Q: The target is a TNase-like domain-containing protein from an unclassified Sphingomonas.

Target sequence: MATAAGVASAASTAAAAASALSGGKAVSARFTICGHAKRIDCMVDGDTFWMAGTKIRIADIDTPETHPPRCASEARAGKAATLEMQALLNAGPFTLVPIKRDVDRYGRKLRIVERDGKSLGEALVRTGLARRYGGGKRAPWCRTGWF

Starting nanobody: QVQLVESGGGLVQAGGSLRLSCAASGLTLSDYYMAWFRRAPGKEREFVAAINGASGVTYYADSVKGRFTISRDHAKNTVSLQMNSLRPEDTAVYYCAAKRKGGFFLIDEAEGYKYWGQGTRVTVSA

Folding the sequences together gives this model.
Amino acid sequence: MATAAGVASAASTAAAAASALSGGKAVSARFTICGHAKRIDCMVDGDTFWMAGTKIRIADIDTPETHPPRCASEARAGKAATLEMQALLNAGPFTLVPIKRDVDRYGRKLRIVERDGKSLGEALVRTGLARRYGGGKRAPWCRTGWF
Amino acid sequence: QVQLVESGGGLVQAGGSLRLSCAASGLTLSDYYMAWFRRAPGKEREFVAAINGASGVTYYADSVKGRFTISRDHAKNTVSLQMNSLRPEDTAVYYCAAKRKGGFFLIDEAEGYKYWGQGTRVTVSA
Repeated sequence: MATAAGVASAASTAAAAASALSGGKAVSARFTICGHAKRIDCMVDGDTFWMAGTKIRIADIDTPETHPPRCASEARAGKAATLEMQALLNAGPFTLVPIKRDVDRYGRKLRIVERDGKSLGEALVRTGLARRYGGGKRAPWCRTGWF
Repeated sequence: QVQLVESGGGLVQAGGSLRLSCAASGLTLSDYYMAWFRRAPGKEREFVAAINGASGVTYYADSVKGRFTISRDHAKNTVSLQMNSLRPEDTAVYYCAAKRKGGFFLIDEAEGYKYWGQGTRVTVSA
């Protein structure tokens, strides 16, 4: 008679590699801010995060750079964007919607992040901490005073 | 018409606590950043704390991190600032302010805030 010995937990196997990077399936994780440890589920900045060990670029938006920022205002805006996107992702399940191009020239997976059919990138745009991005030039985030 | 009305200021000894409240009317919190700024005599307004009314994400000046907590209550349409471990340098008039999301100014820049309360005085004695 086989005993009911516990099987090693597979629930944290990054949930089948975040359901093969989503494809319309709802996924979730608890995202931290990336540090020096191995990156599994963490935020790099407001438009870039790791999930299940894969680096993902949120394709429909641009946020201020944080590593490195080009100026103090970009640093402050970038930190805020990172925290707001972290909160959006941690609020519950979402889907990773592929676009025509799967990977950018830096090796990041390109995805639109949606919840209930609505873009979380667009939600970040409404905070003022992201801009819509369609693949063209990225506007600067640095300001020089009285604009 | 938008109005912001602060309350809860007063005199407290160093190490003490106060809770400030800001009652908002004429706006929906989730459309705004809500913030506290303060002005000590002879100084410019200084950012203290802000909250995204929709997400609840909070922002703090370095000088108050760990001591002050900003929060909001959608049902009462209020924003509060819990101030603990008060120091004499926290003495100021505290202003509630509201900024629509977006625009040129960052959340810690007073110039971006369209609506302001009249202020409530906080005095921290040694």

A: All structures and binding effects here are computed, not measured.

Q: Numbering each chain sequentially, the first variant swaps binder glycine 102 to aspartate and phenylalanine 104 to valine, in CDR3. Gly102 grazes target Thr127 and Gly128, while Phe104 rests against target Arg143 and Trp146. Does binding stay the same?

A: No, it is predicted to decrease. The variant has no reliable modelled placement, and neither swap can be blamed alone.

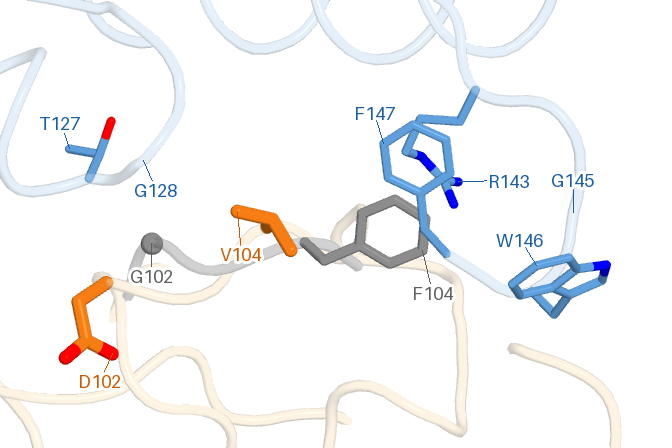
Glycine 102 to aspartate and phenylalanine 104 to valine, overlaid on the parent's pose near target Thr127 and Trp146, with old side chains gray, new ones orange and target residues blue. In every panel, a dashed line is a polar contact in that particular model; the text follows the consensus of the predictions, so the two can differ.

Q: Binder Ile107, in CDR3, has no stable target contact. Does isoleucine 107 to phenylalanine disrupt association?

A: No, predicted association improves. The ring lies against target Ala80, probably covering a small hydrophobic patch on that helix. This variant becomes the parent sequence.

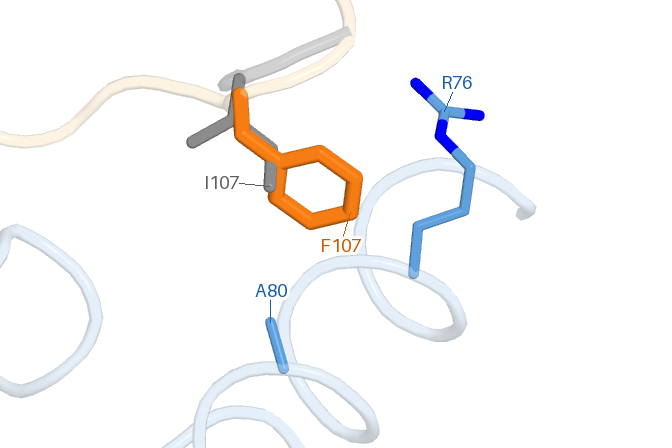
Isoleucine 107 to phenylalanine, with target Arg76 and Ala80.

Q: Binder Phe104 now meets target Ala77, Trp141 and Arg143. Is phenylalanine 104 to valine alone preferred over the parent sequence?

A: No, the parent is expected to bind better. Valine keeps only Trp141. Binder Phe105 gains target Gly128, but binder Leu106 loses target Ser73 and Ala77. Valine, branching close to the backbone, may seat the loop poorly.

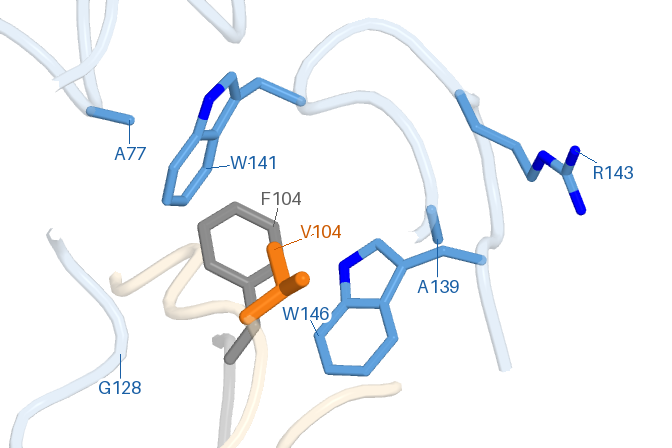
Phenylalanine 104 to valine, with target Ala77, Trp141 and Arg143.

Q: Beside Phe104 and its three partners, binder Phe105 skims target Gly128 and Leu129. With phenylalanine 104 to leucine and phenylalanine 105 to glycine together, is binding unchanged?

A: No, computed binding increases, and both swaps carry forward. Leu104 only brushes target Phe147, Gly105 grazes target Trp146 and Phe147, and binder Leu106 loses target Ser73. These contacts don't explain the gain.

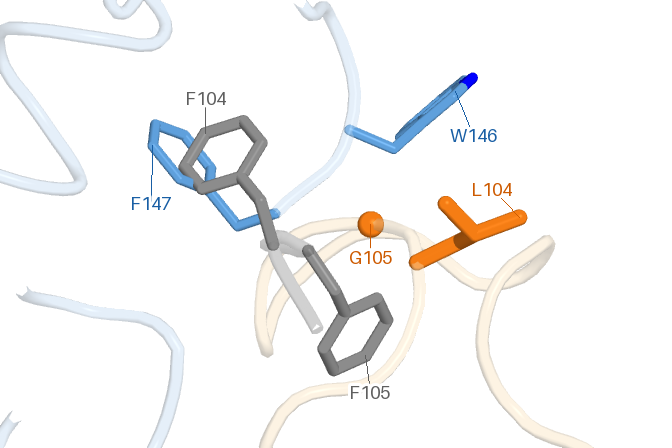
Phenylalanine 104 to leucine and phenylalanine 105 to glycine, with the old binder overlaid on the new pose near target Trp146 and Phe147.

Q: Binder Lys101, in CDR3, leans on target Thr127. Does lysine 101 to leucine disturb association?

A: No, modelled association is promoted, and leucine joins the parent sequence. It lightly touches target Arg126 and Thr127, while binder Glu111 gains contact with target Trp146. Removing a positive charge near Arg126 may be part of the benefit.

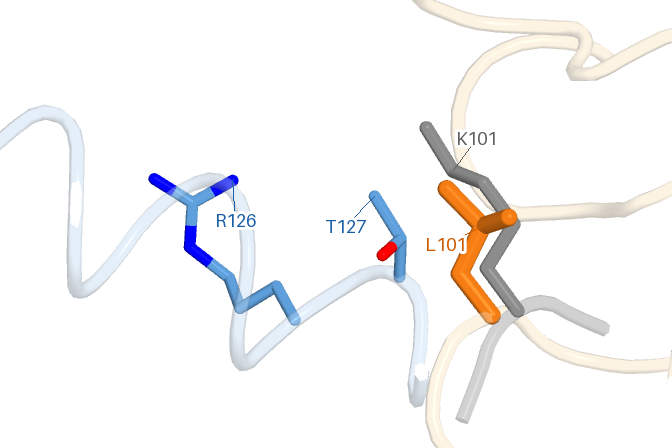
Lysine 101 to leucine, with target Arg126 and Thr127.

Q: Binder Asp108, in CDR3, lies against target Arg76 and forms a salt bridge with it. Is aspartate 108 to serine preferable?

A: No, the parent sequence is predicted to bind far better. Serine hardly reaches Arg76, and binder Glu111 leaves target Trp146. A short, neutral side chain probably cannot replace the charge pairing.

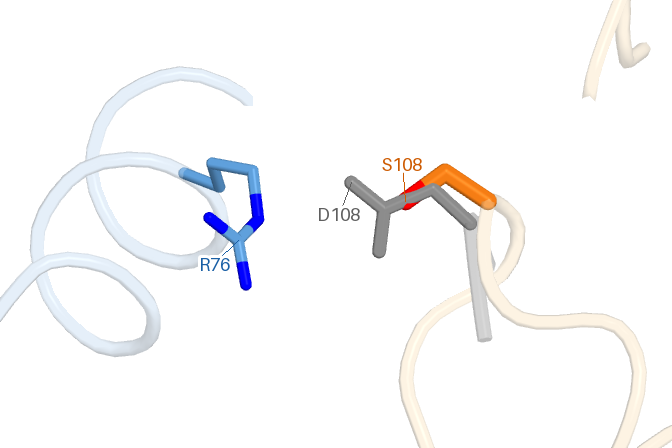
Aspartate 108 to serine, with target Arg76.

Q: In CDR2, binder Tyr59 covers target Ala80 and hydrogen-bonds to target Glu84. If tyrosine 59 to asparagine is the only difference, does binding hold steady?

A: No, predicted binding falls sharply. Asparagine merely grazes target Ala80 and Leu83, while binder Leu106 and Glu111 lose target Arg76 and Trp146, respectively. It seems too short to supply tyrosine's packing and hydrogen bond.

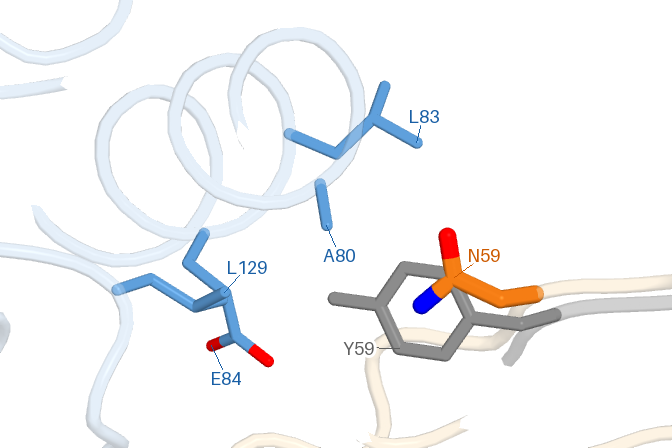
Tyrosine 59 to asparagine, with target Ala80, Leu83 and Glu84.

Q: Binder Glu109, in CDR3, also forms a salt bridge with target Arg76. Does glutamate 109 to arginine disrupt association?

A: No, computed association improves, and the swap is kept. Arginine gives up the bridge and only skims target Arg76 and Phe147, but binder Leu106 now presses against Phe147. That hydrophobic contact may outweigh the lost charge pair.

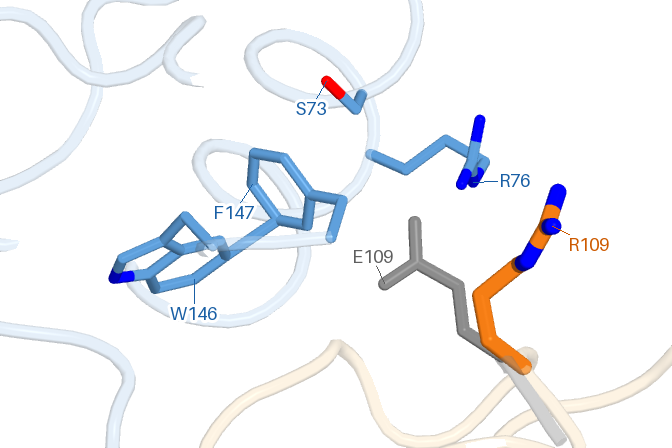
Glutamate 109 to arginine, with target Arg76 and Phe147.

Q: Binder Asn52, in CDR2, sits against target Glu84 and hydrogen-bonds to it. Is asparagine 52 to histidine favored over the parent sequence?

A: No, the parent is expected to bind far better. The variant cannot be placed with confidence, so its contacts are unknown. The bulkier ring may not fit where the amide meets Glu84.

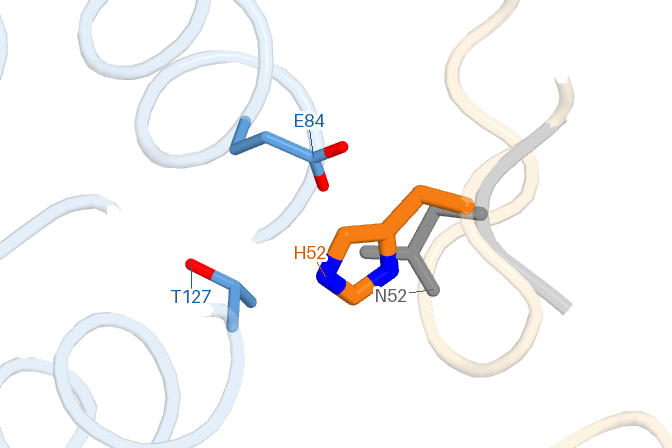
Asparagine 52 to histidine, overlaid on the parent's pose near target Glu84 and Thr127.

Q: With asparagine 52 to glycine instead, at that same contact with target Glu84, does binding remain the same?

A: No, predicted binding drops steeply, again without a trustworthy placement. Since larger and smaller replacements both suffer, asparagine's particular shape and hydrogen bond probably matter.

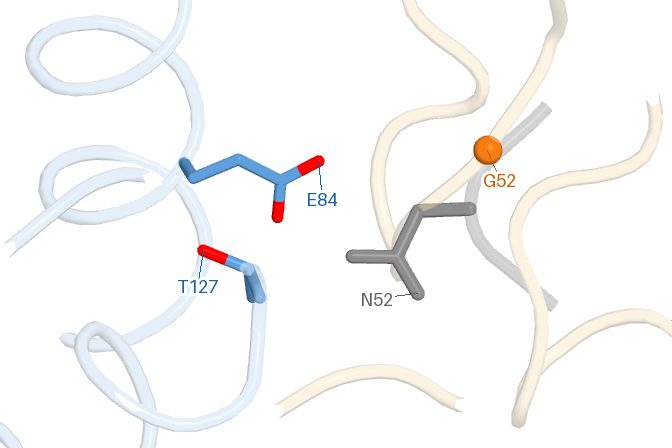
Asparagine 52 to glycine, with target Glu84 and Thr127.

Q: Binder Arg100, in CDR3, makes no lasting target contact. Does arginine 100 to lysine impair association?

A: No, modelled association is about the same. Lysine makes no steady contact either and keeps the charge, which likely explains the tolerance. The parent sequence retains arginine.

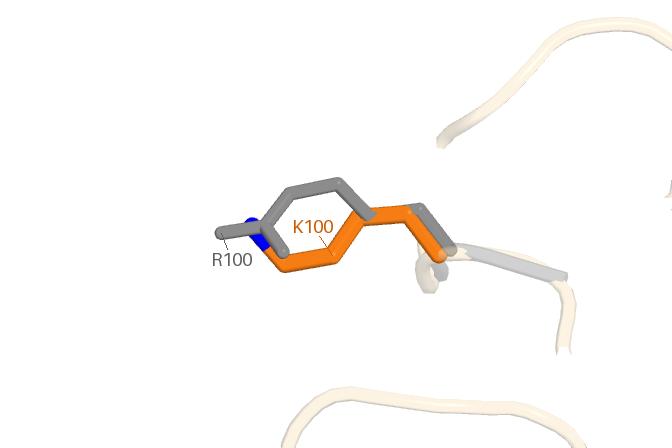
Arginine 100 to lysine, with no target residue close enough to draw.

Q: Binder Leu106, in CDR3, nestles among target Arg76, Ala77 and Phe147. Is leucine 106 to valine preferred?

A: No, the parent sequence has far better predicted binding. Valine loses that packing and just brushes target Trp146, and binder Tyr33, in CDR1, loses its hydrogen bond to the backbone of target Thr127. Spanning this patch appears to take leucine's longer reach.

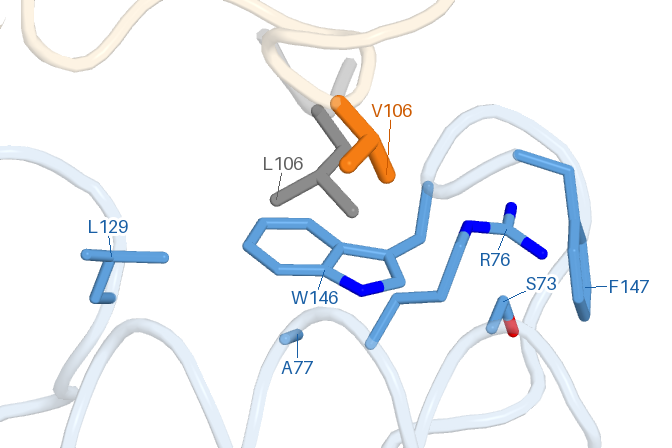
Leucine 106 to valine, with target Arg76, Ala77, Trp146 and Phe147.

Q: Binder Gly105 lightly touches target Trp146 and Phe147. If glycine 105 to phenylalanine restores the original CDR3 residue, does binding stay the same?

A: Yes, computed binding is roughly level, so glycine stays. The ring only skims target Gly145 and Trp146, and binder Gly102 gains a backbone hydrogen bond with target Thr127. This suggests that Leu104 drives the earlier paired gain, though the surrounding sequence now differs.

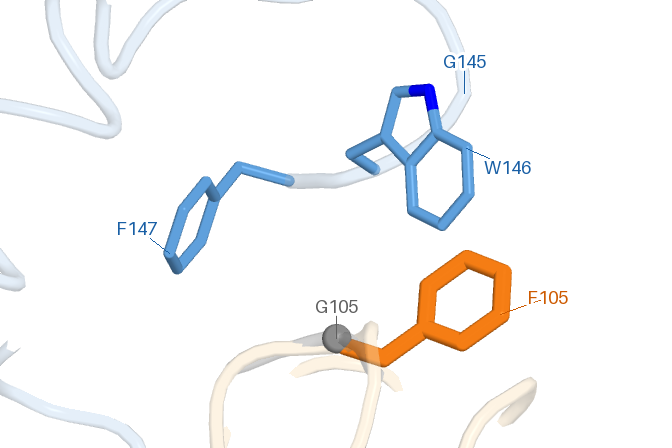
Glycine 105 to phenylalanine, with target Gly145, Trp146 and Phe147.

Q: In the current parent sequence, binder Leu101 rests on target Thr127. Does leucine 101 to valine disrupt association?

A: Yes, severely, in the prediction. Valine still meets Thr127, but binder Tyr33 loses both its packing and its hydrogen bond there, and binder Arg109 sits near the like-charged target Arg76. Valine's branching may shift the loop and unsettle its neighbors.

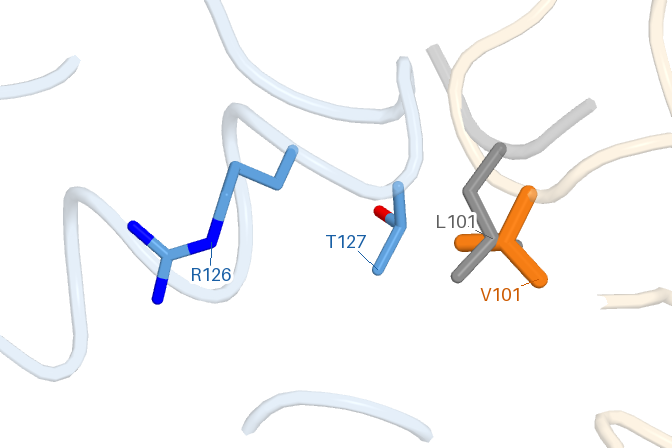
Leucine 101 to valine, with target Arg126 and Thr127.

Q: Binder Tyr59 now lies across target Ala80 and Glu84, still hydrogen-bonding to the latter. Is tyrosine 59 to histidine the better choice?

A: No, the parent sequence is modelled to bind far better. Histidine keeps Ala80 but loses Glu84, and binder Tyr33 loses its hold on target Thr127. A ring alone seems insufficient without tyrosine's far-reaching hydroxyl.

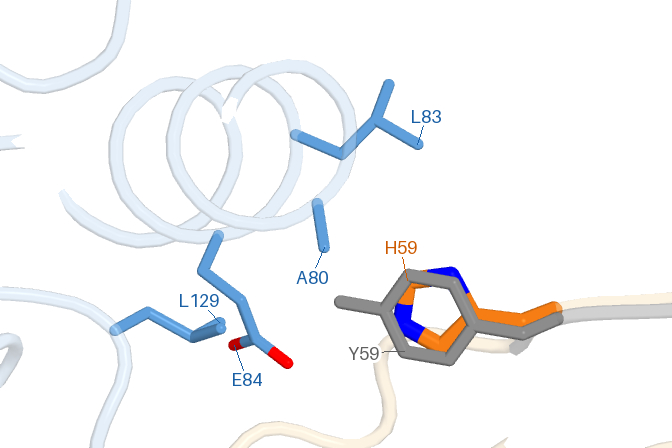
Tyrosine 59 to histidine, with target Ala80 and Glu84.

Q: Binder Val57, in CDR2, contacts target Glu84, while binder Leu106 meets target Arg76, Ala77 and Phe147. With valine 57 to glycine and leucine 106 to threonine, is binding unchanged?

A: No, it is predicted to decrease, so neither swap is kept. Gly57 grazes target Ala87, and Thr106 trades Phe147 for target Ala80. At target Glu84, binder Asn52 loses its packing and binder Ser55 its hydrogen bond, while binder Tyr33 moves its bond there from target Thr127. Binder Ser30 and Asp31 gain a backbone hydrogen bond and a salt bridge, respectively, with target Arg126, apparently too little to compensate. The two swaps' effects can't be separated.

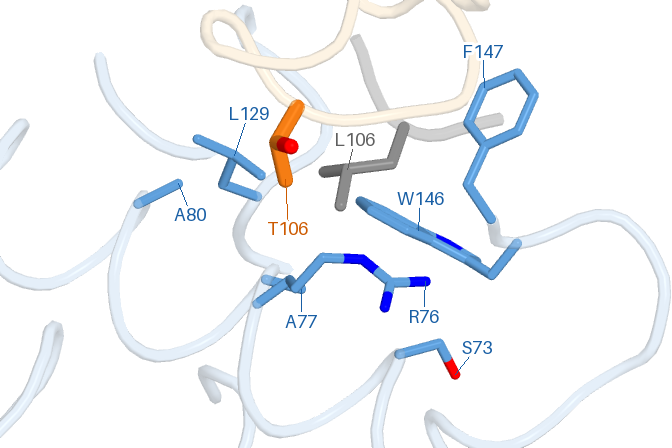
Leucine 106 to threonine, with target Arg76, Ala77, Ala80 and Phe147.

Q: Which design is best overall?

A: The one carrying Leu101, Leu104, Gly105, Phe107 and Arg109, all in CDR3. It is predicted to bind far better than the start.

Its sequence: QVQLVESGGGLVQAGGSLRLSCAASGLTLSDYYMAWFRRAPGKEREFVAAINGASGVTYYADSVKGRFTISRDHAKNTVSLQMNSLRPEDTAVYYCAAKRLGGLGLFDRAEGYKYWGQGTRVTVSA

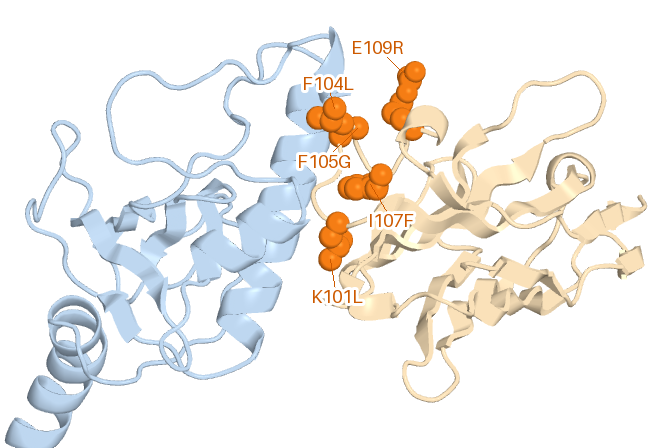
The whole final complex, with the target pale blue, the binder pale orange and side chains that differ from the start as orange spheres.

Q: What does this target want from a binder?

A: The predictions favor a CDR2 that surrounds target Glu84 with hydrogen-bond donors: the amide of Asn52 and the hydroxyls of Ser55 and Tyr59, with Val57 alongside. In CDR3, they favor acidic Asp108 against target Arg76, a long hydrophobic Leu106 reaching target Ala77 and Phe147, and aromatic Phe107 over target Ala80. Binder Leu101 and Tyr33 hold target Thr127, while the backbone of binder Gly102 pairs with that of target Arg126.

Binder positions 100 and 105 tolerate the swaps tried, and position 109 does better with arginine than with a salt-bridging glutamate. The predictions argue against replacing binder Asn52 or Tyr59, neutralizing Asp108, or putting valine at 101, 104 or 106, where the best design has leucine.